Changes to a minibinder against the methyltransferase TsaA

The target was the tRNA-Thr(GGU) m(6)t(6)A37 methyltransferase TsaA from the Rhizobium/Agrobacterium group.

Target sequence: MKNCLVDAPLRLNELAVDAEPPSDDHITFIGTVRTPWTTTEKPPRMGERSGPICTIEILRQWRTALSGIEQYPFLEVLYWMHLSRRDLLLQCPADDGLSKGTFSIRSPIRPNPIATSIVRLESRLEGSLFVRGMDCYDNTPVLDIKPYRGLCRPLR

Starting binder: SKYPITPEFLKDFEKAKRKFYNFYLKNKGKGFTKEEWVLMFLGYIRTMPEDYGAPELYEELKRALL

Predicted complex (target, then binder):
Amino acid sequence: MKNCLVDAPLRLNELAVDAEPPSDDHITFIGTVRTPWTTTEKPPRMGERSGPICTIEILRQWRTALSGIEQYPFLEVLYWMHLSRRDLLLQCPADDGLSKGTFSIRSPIRPNPIATSIVRLESRLEGSLFVRGMDCYDNTPVLDIKPYRGLCRPLR
Amino acid sequence: SKYPITPEFLKDFEKAKRKFYNFYLKNKGKGFTKEEWVLMFLGYIRTMPEDYGAPELYEELKRALL
Repeated sequence: MKNCLVDAPLRLNELAVDAEPPSDDHITFIGTVRTPWTTTEKPPRMGERSGPICTIEILRQWRTALSGIEQYPFLEVLYWMHLSRRDLLLQCPADDGLSKGTFSIRSPIRPNPIATSIVRLESRLEGSLFVRGMDCYDNTPVLDIKPYRGLCRPLR
Repeated sequence: SKYPITPEFLKDFEKAKRKFYNFYLKNKGKGFTKEEWVLMFLGYIRTMPEDYGAPELYEELKRALL
């Protein structure tokens, strides 16, 4: 385990976050999703292109990493389904006695409740991304954002 | 309220309002509804420090504007 890339010098015009480097033993959340769905209003099963506008708020120390993001009309957002239980090995979603292994289904009930959505980026103001297509409760932690670089088809 | 409105808060809030107004002017042709503009504004002001954006004030603004 030598030559870790974290030790490499910065290239010209690169900027590192002014904070402790993330570690393998911890998840680093970069922000929070603001949605209209609270404990009294359930989110949809899947986000829709025509759905309500939501805000992804990026933490101050990570905001410079948004540079250039506006050139991408669609983003892949990885978020943490922090309200789900995380301890089931077998689940029975249909409540019919026919259990399935957690890793054989897409349920957010899993040890690491990572979810992903492809969202439309409507606009940006500083650390706020205004998007459509989220399907989570308000205050959901954000793990990562990547440009969606597949076929440039609109969500239908 | 346990989060008093200070002169520093009012100054920062006015700055945030001006920034959002300029953002609105740049983006008004995109067809967002009044409710959507309010939700974007509320989302934006939550980037203010916690001591300015006390949860009670945020919820009061949300209730009053939506």

All structures and effects on binding described here were computed predictions, and none was measured.

Variant 1 combined Y44M and R46K and, benchmarked against the running best, ranked lower for predicted binding. In the binder's second helix, Y44 had rested against target L125 and E126, hydrogen bonding to the latter. Methionine, lacking a hydroxyl, kept only L125. K46 stayed beside the positive target R34 but lost the arginine's salt bridge to target D138, and binder F20 lost its contact with target L125. Any of these losses could have mattered.

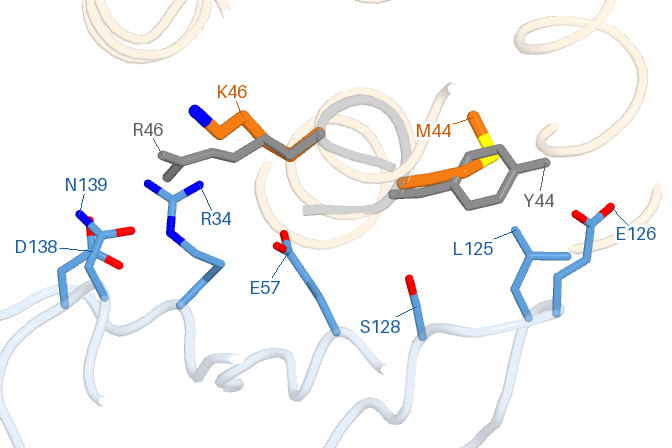
R46K and Y44M near target R34, D138, L125 and E126, with old side chains gray, new ones orange and target residues blue. These views use one predicted model apiece and draw its polar contacts as dashes; the discussion ignores those that don't recur across predictions.

Variant 2 introduced E36Q and L39E, and the running best was predicted to remain the better binder. E36, in the second helix, had leaned on target I53 and formed a salt bridge with target R132. Neutral glutamine only grazed them. L39 had brushed target I53 and T55, while glutamate brushed T55 alone. The lost charge pair was a plausible cause, as was the new acid near a hydrophobic patch.

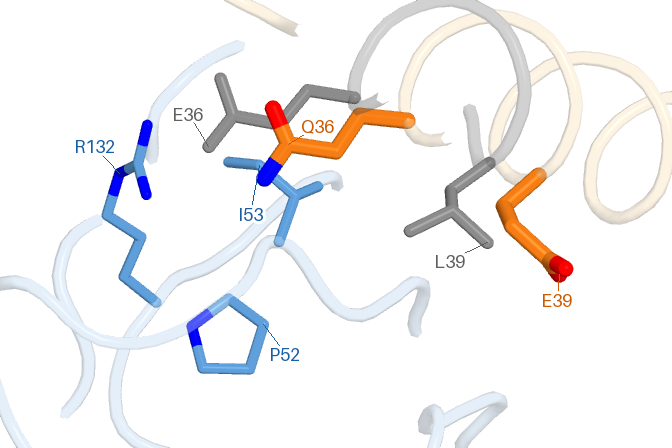
E36Q and L39E with target P52, I53 and R132.

For variant 3, M48L, the takeaway was that modelled binding held about steady. Neither side chain at this second-helix position made lasting contact with the target, which probably made the hydrophobic swap easy to tolerate. It was not kept.

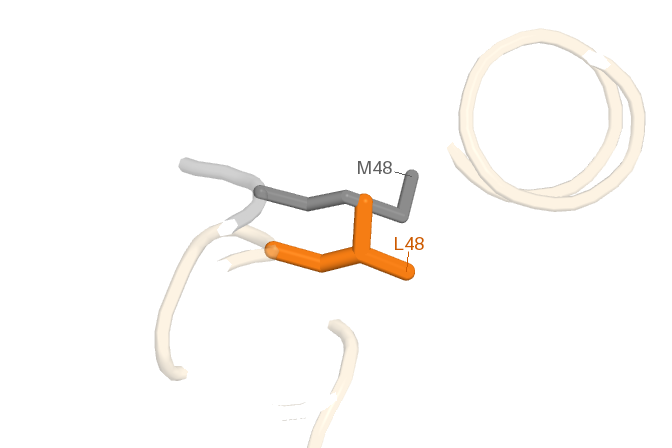
M48L, with no target residue close enough to draw.

After F20E and Y44I, variant 4 showed a large loss in predicted affinity. F20, in the first helix, and Y44 had both covered target L125. The variant could not be placed reliably on the target, so its contacts were unknown. Removing both rings and putting a charge by the leucine probably spoiled the hydrophobic surface.

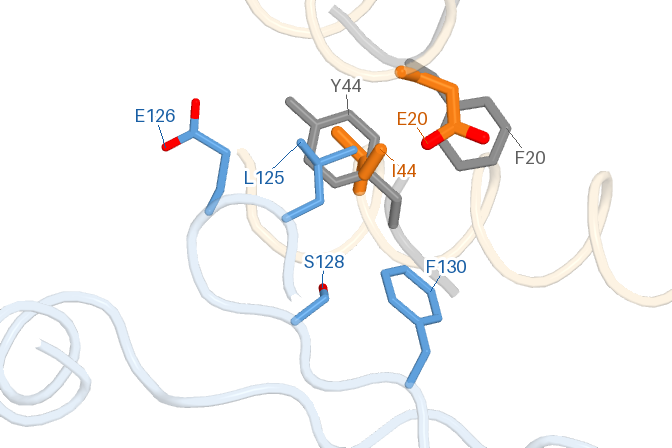
Y44I and F20E with target L125, E126, S128 and F130.

Variant 5, with F23E and G43L, ranked far below the running best for computed binding. F23, in the first helix, had lain across target S123, L125 and F130, while G43, in the second, sat just within reach of target T55, E57 and S128. No dependable complex emerged. Glutamate would be costly to bury among hydrophobic residues, and leucine may have crowded the glycine's space, but the two effects were not separated.

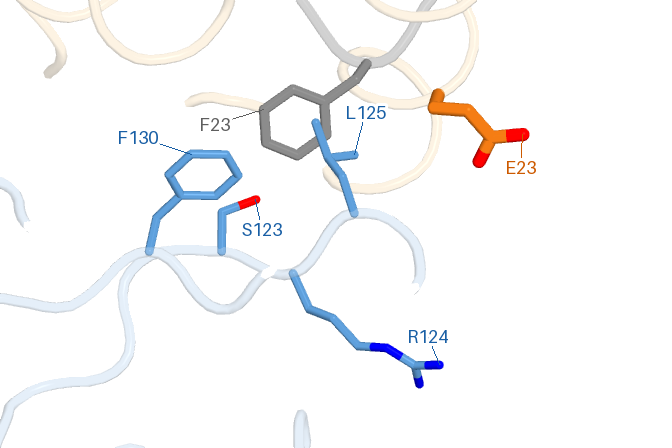
F23E with target S123, R124, L125 and F130.

With R46H and K62S, variant 6 was expected to roughly match the running best. Histidine gave up the salt bridge to target D138, but it hydrogen bonded to target R34 and lay against both R34 and E57. Being mostly neutral, it may also have relieved the repulsion between the two arginines. In the third helix, K62 had only skimmed target T38, and serine made no lasting contact. Neither change was kept.

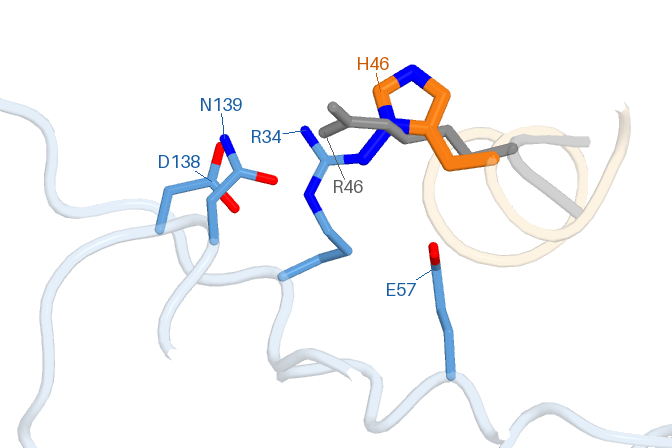
R46H with target R34, E57, D138 and N139.

The verdict on variant 7, K19Y with F32Y, was that predicted binding deteriorated. Tyrosine at 19, in the first helix, still touched target E126 but could not reproduce the lysine's salt bridge. In the binder's loop, Y32 kept the phenylalanine's contacts with target I53 and E122 and added hydrogen bonds to the E122 backbone and side chain. Meanwhile, binder N27 lost its hydrogen bond to target S123. The new bonds apparently did not cover the losses.

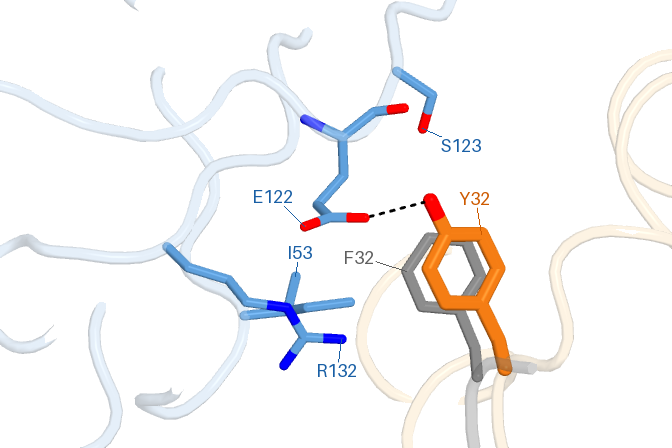
F32Y with target I53, E122, S123 and R132.

After K19R and F23I, variant 8 fell far short of the running best in modelled affinity, and its position on the target was uncertain. Arginine preserved the charge that had paired with target E126. That made the loss of the broad F23 ring over target S123, L125 and F130 the likelier cause, though neither change was tested alone.

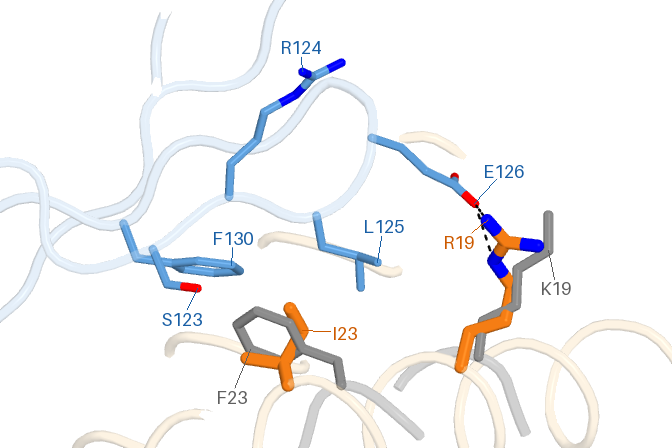
F23I and K19R with target S123, L125, E126 and F130.

Variant 9 carried E35K and E36D and ranked above the running best for predicted binding. Position 35, in the second helix, had no lasting target contact before or after. D36 kept both the contact with target I53 and the salt bridge to target R132, and binder L39 now settled against I53. The shorter acid may have allowed a closer fit, although K35 could have contributed indirectly. Both changes were carried forward.

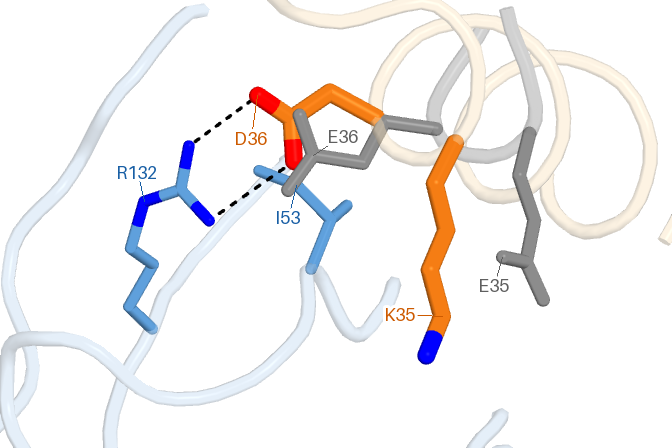
E36D and E35K with target I53 and R132.

Variant 10 paired F20L with N27R, and the running best was predicted to be much the better binder. No trustworthy binding arrangement was found. In the first helix, the changes removed a ring from target L125 and replaced the small hydrogen-bond partner of target S123 with a long, charged side chain. Either could have disrupted the fit.

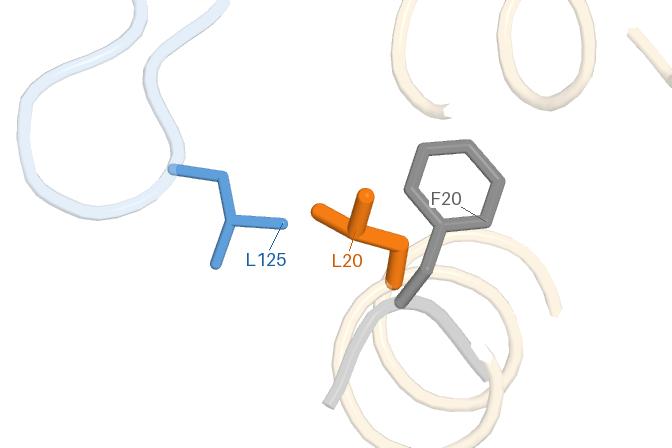
F20L near target L125, with the variant laid onto the earlier design's pose.

For variant 11, K15E, computed binding stayed about level. This first-helix position had no lasting target contact with either charge, which was consistent with the neutral result. The change was not kept.

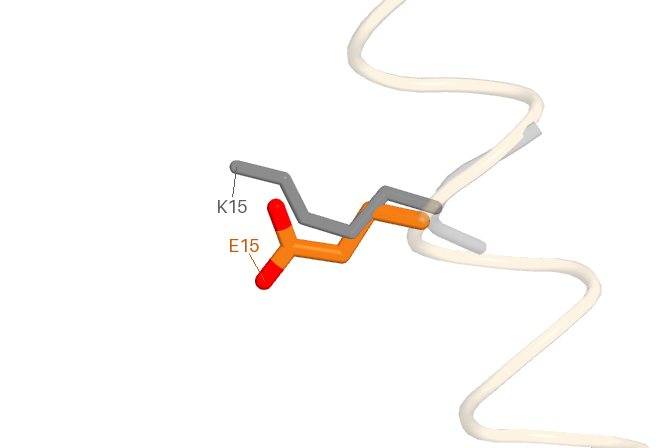
K15E, with no target residue near enough to show.

After L39E alone, variant 12 showed a large drop in predicted affinity. Glutamate traded the leucine's hydrophobic contact with target I53 for a hydrogen bond to that residue's backbone, and binder Y44 stopped resting against target E126. One hydrogen bond probably could not repay the cost of stripping water from a charge here. This suggested that L39E had also contributed to the result of variant 2.

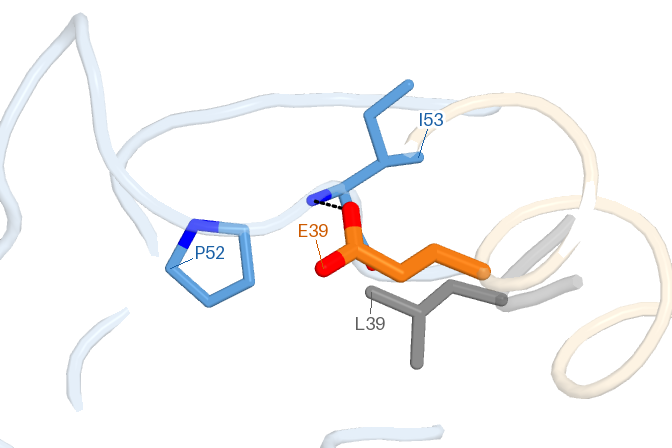
L39E with target P52 and I53.

Variant 13, V38A, ranked higher than the running best for modelled binding and was carried forward. Neither residue made lasting target contact, so the contacts did not explain the gain. Alanine favors helices more than valine does and may have steadied the second helix.

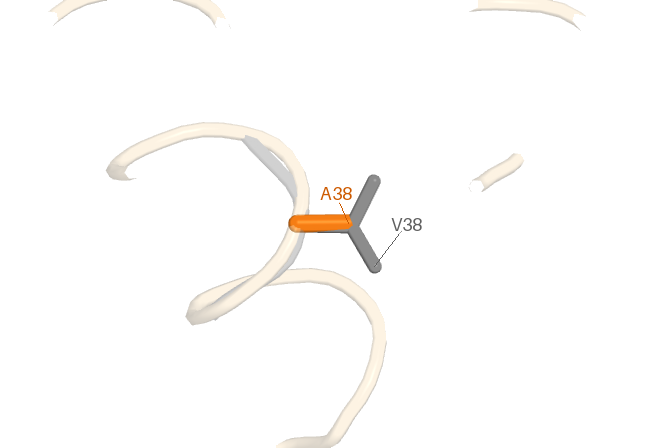
V38A, with no target residue within drawing range.

With K17I and P49L, variant 14 was expected to outperform the running best, and both changes were kept. Positions 17 and 49, in the first and second helices, stayed out of lasting contact with the target. Elsewhere, binder E50 gained a salt bridge to target R34, and binder F32 and M40 regained contacts with target I53 seen in the starting design. Removing proline may have reshaped the helix near E50, but neither change could be credited alone.

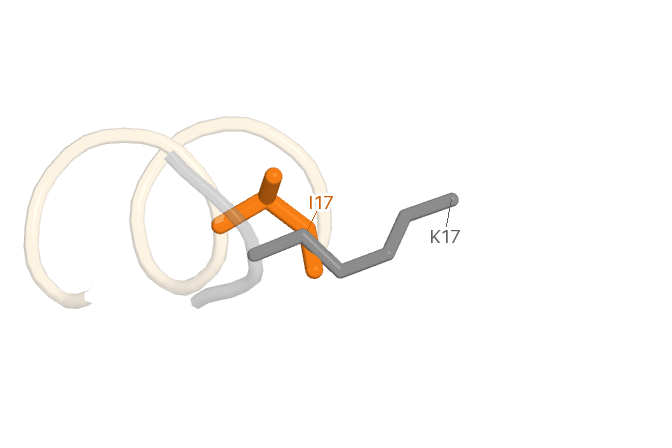
K17I, with no target residue close enough to appear.

The takeaway for variant 15, F20Y with R46L, was weaker predicted binding. Y20 only grazed target L125, where phenylalanine had made firm contact. L46 still lay against target R34 and removed the like-charge pairing, but it lost the salt bridge to target D138 and a hydrogen bond that R46 had by then formed with target N139. Unlike histidine, leucine could offer no polar bond in exchange.

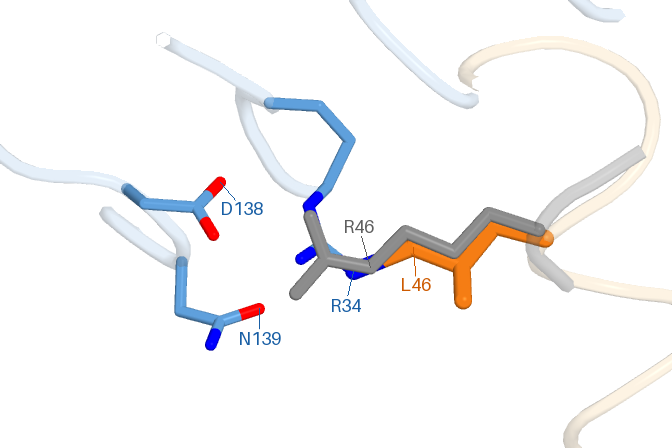
R46L with target R34, D138 and N139.

After K19I and F20L, variant 16 showed a large loss in computed affinity. I19 touched target L125 instead of forming a salt bridge with target E126, and L20 scarcely reached L125. The added hydrophobic contact apparently could not replace the charge pair and the ring together.

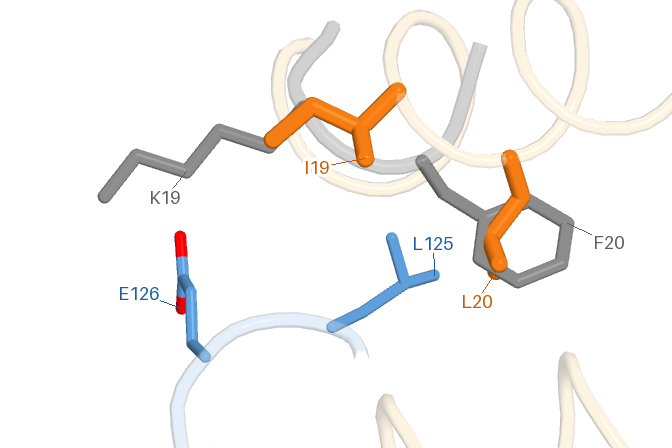
K19I and F20L with target L125 and E126.

Variant 17, with F23L and D36E, ranked below the running best for predicted binding. L23 held on to target L125 and F130 but no longer reached target S123. E36 kept its contacts with target I53 and R132, yet binder L39 came away from I53, reversing the shift in variant 9. Binder K30 regained a hydrogen bond to the backbone of target E122, which seemingly did not offset the looser packing.

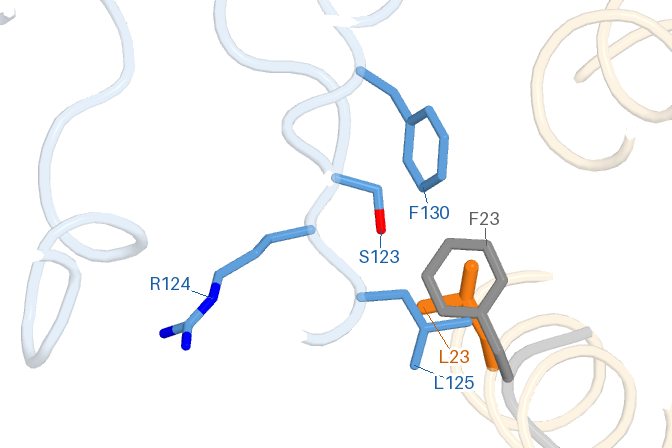
F23L with target S123, R124, L125 and F130.

The overall best was variant 14, carrying K17I, E35K, E36D, V38A and P49L. It was predicted to bind far better than the starting design, with a confidently modelled interface.

Final binder: SKYPITPEFLKDFEKAIRKFYNFYLKNKGKGFTKKDWALMFLGYIRTMLEDYGAPELYEELKRALL

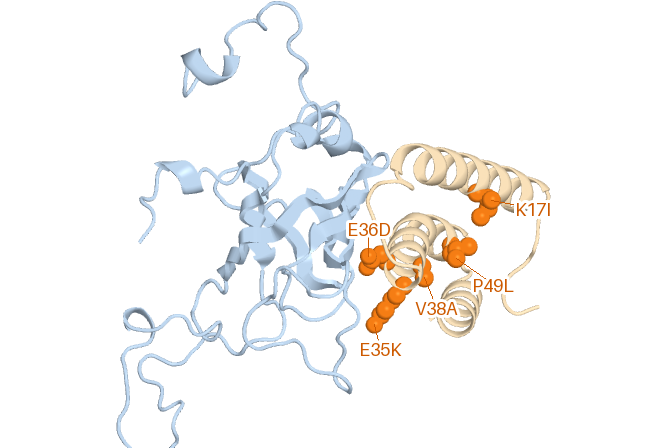
The final complex, with the target pale blue, the binder pale orange and side chains that differ from the start as orange spheres.

The predictions favored a hydrophobic center, with binder F20, F23 and Y44 over target L125, F23 and M40 against target F130, and F32, L39 and M40 around target I53. At its edges they favored a positive residue at binder 19 for target E126, hydrogen bonds from N27 to target S123 and from Y44 to target E126, and an acid at 36, apparently best as aspartate, for target R132. Binder R46 paired with target D138 and N139, though histidine seemed tolerable there, and binder E50 paired with target R34.

The clearest thing to avoid was an acid at binder 39. Replacing the rings at 20, 23 or 44, or giving up the salt bridge at 19 or 36, also accompanied weaker predicted binding, though always alongside another change. Four of the five retained changes made no lasting target contact, so the predictions favored preserving the contact chemistry while adjusting the helices that present it.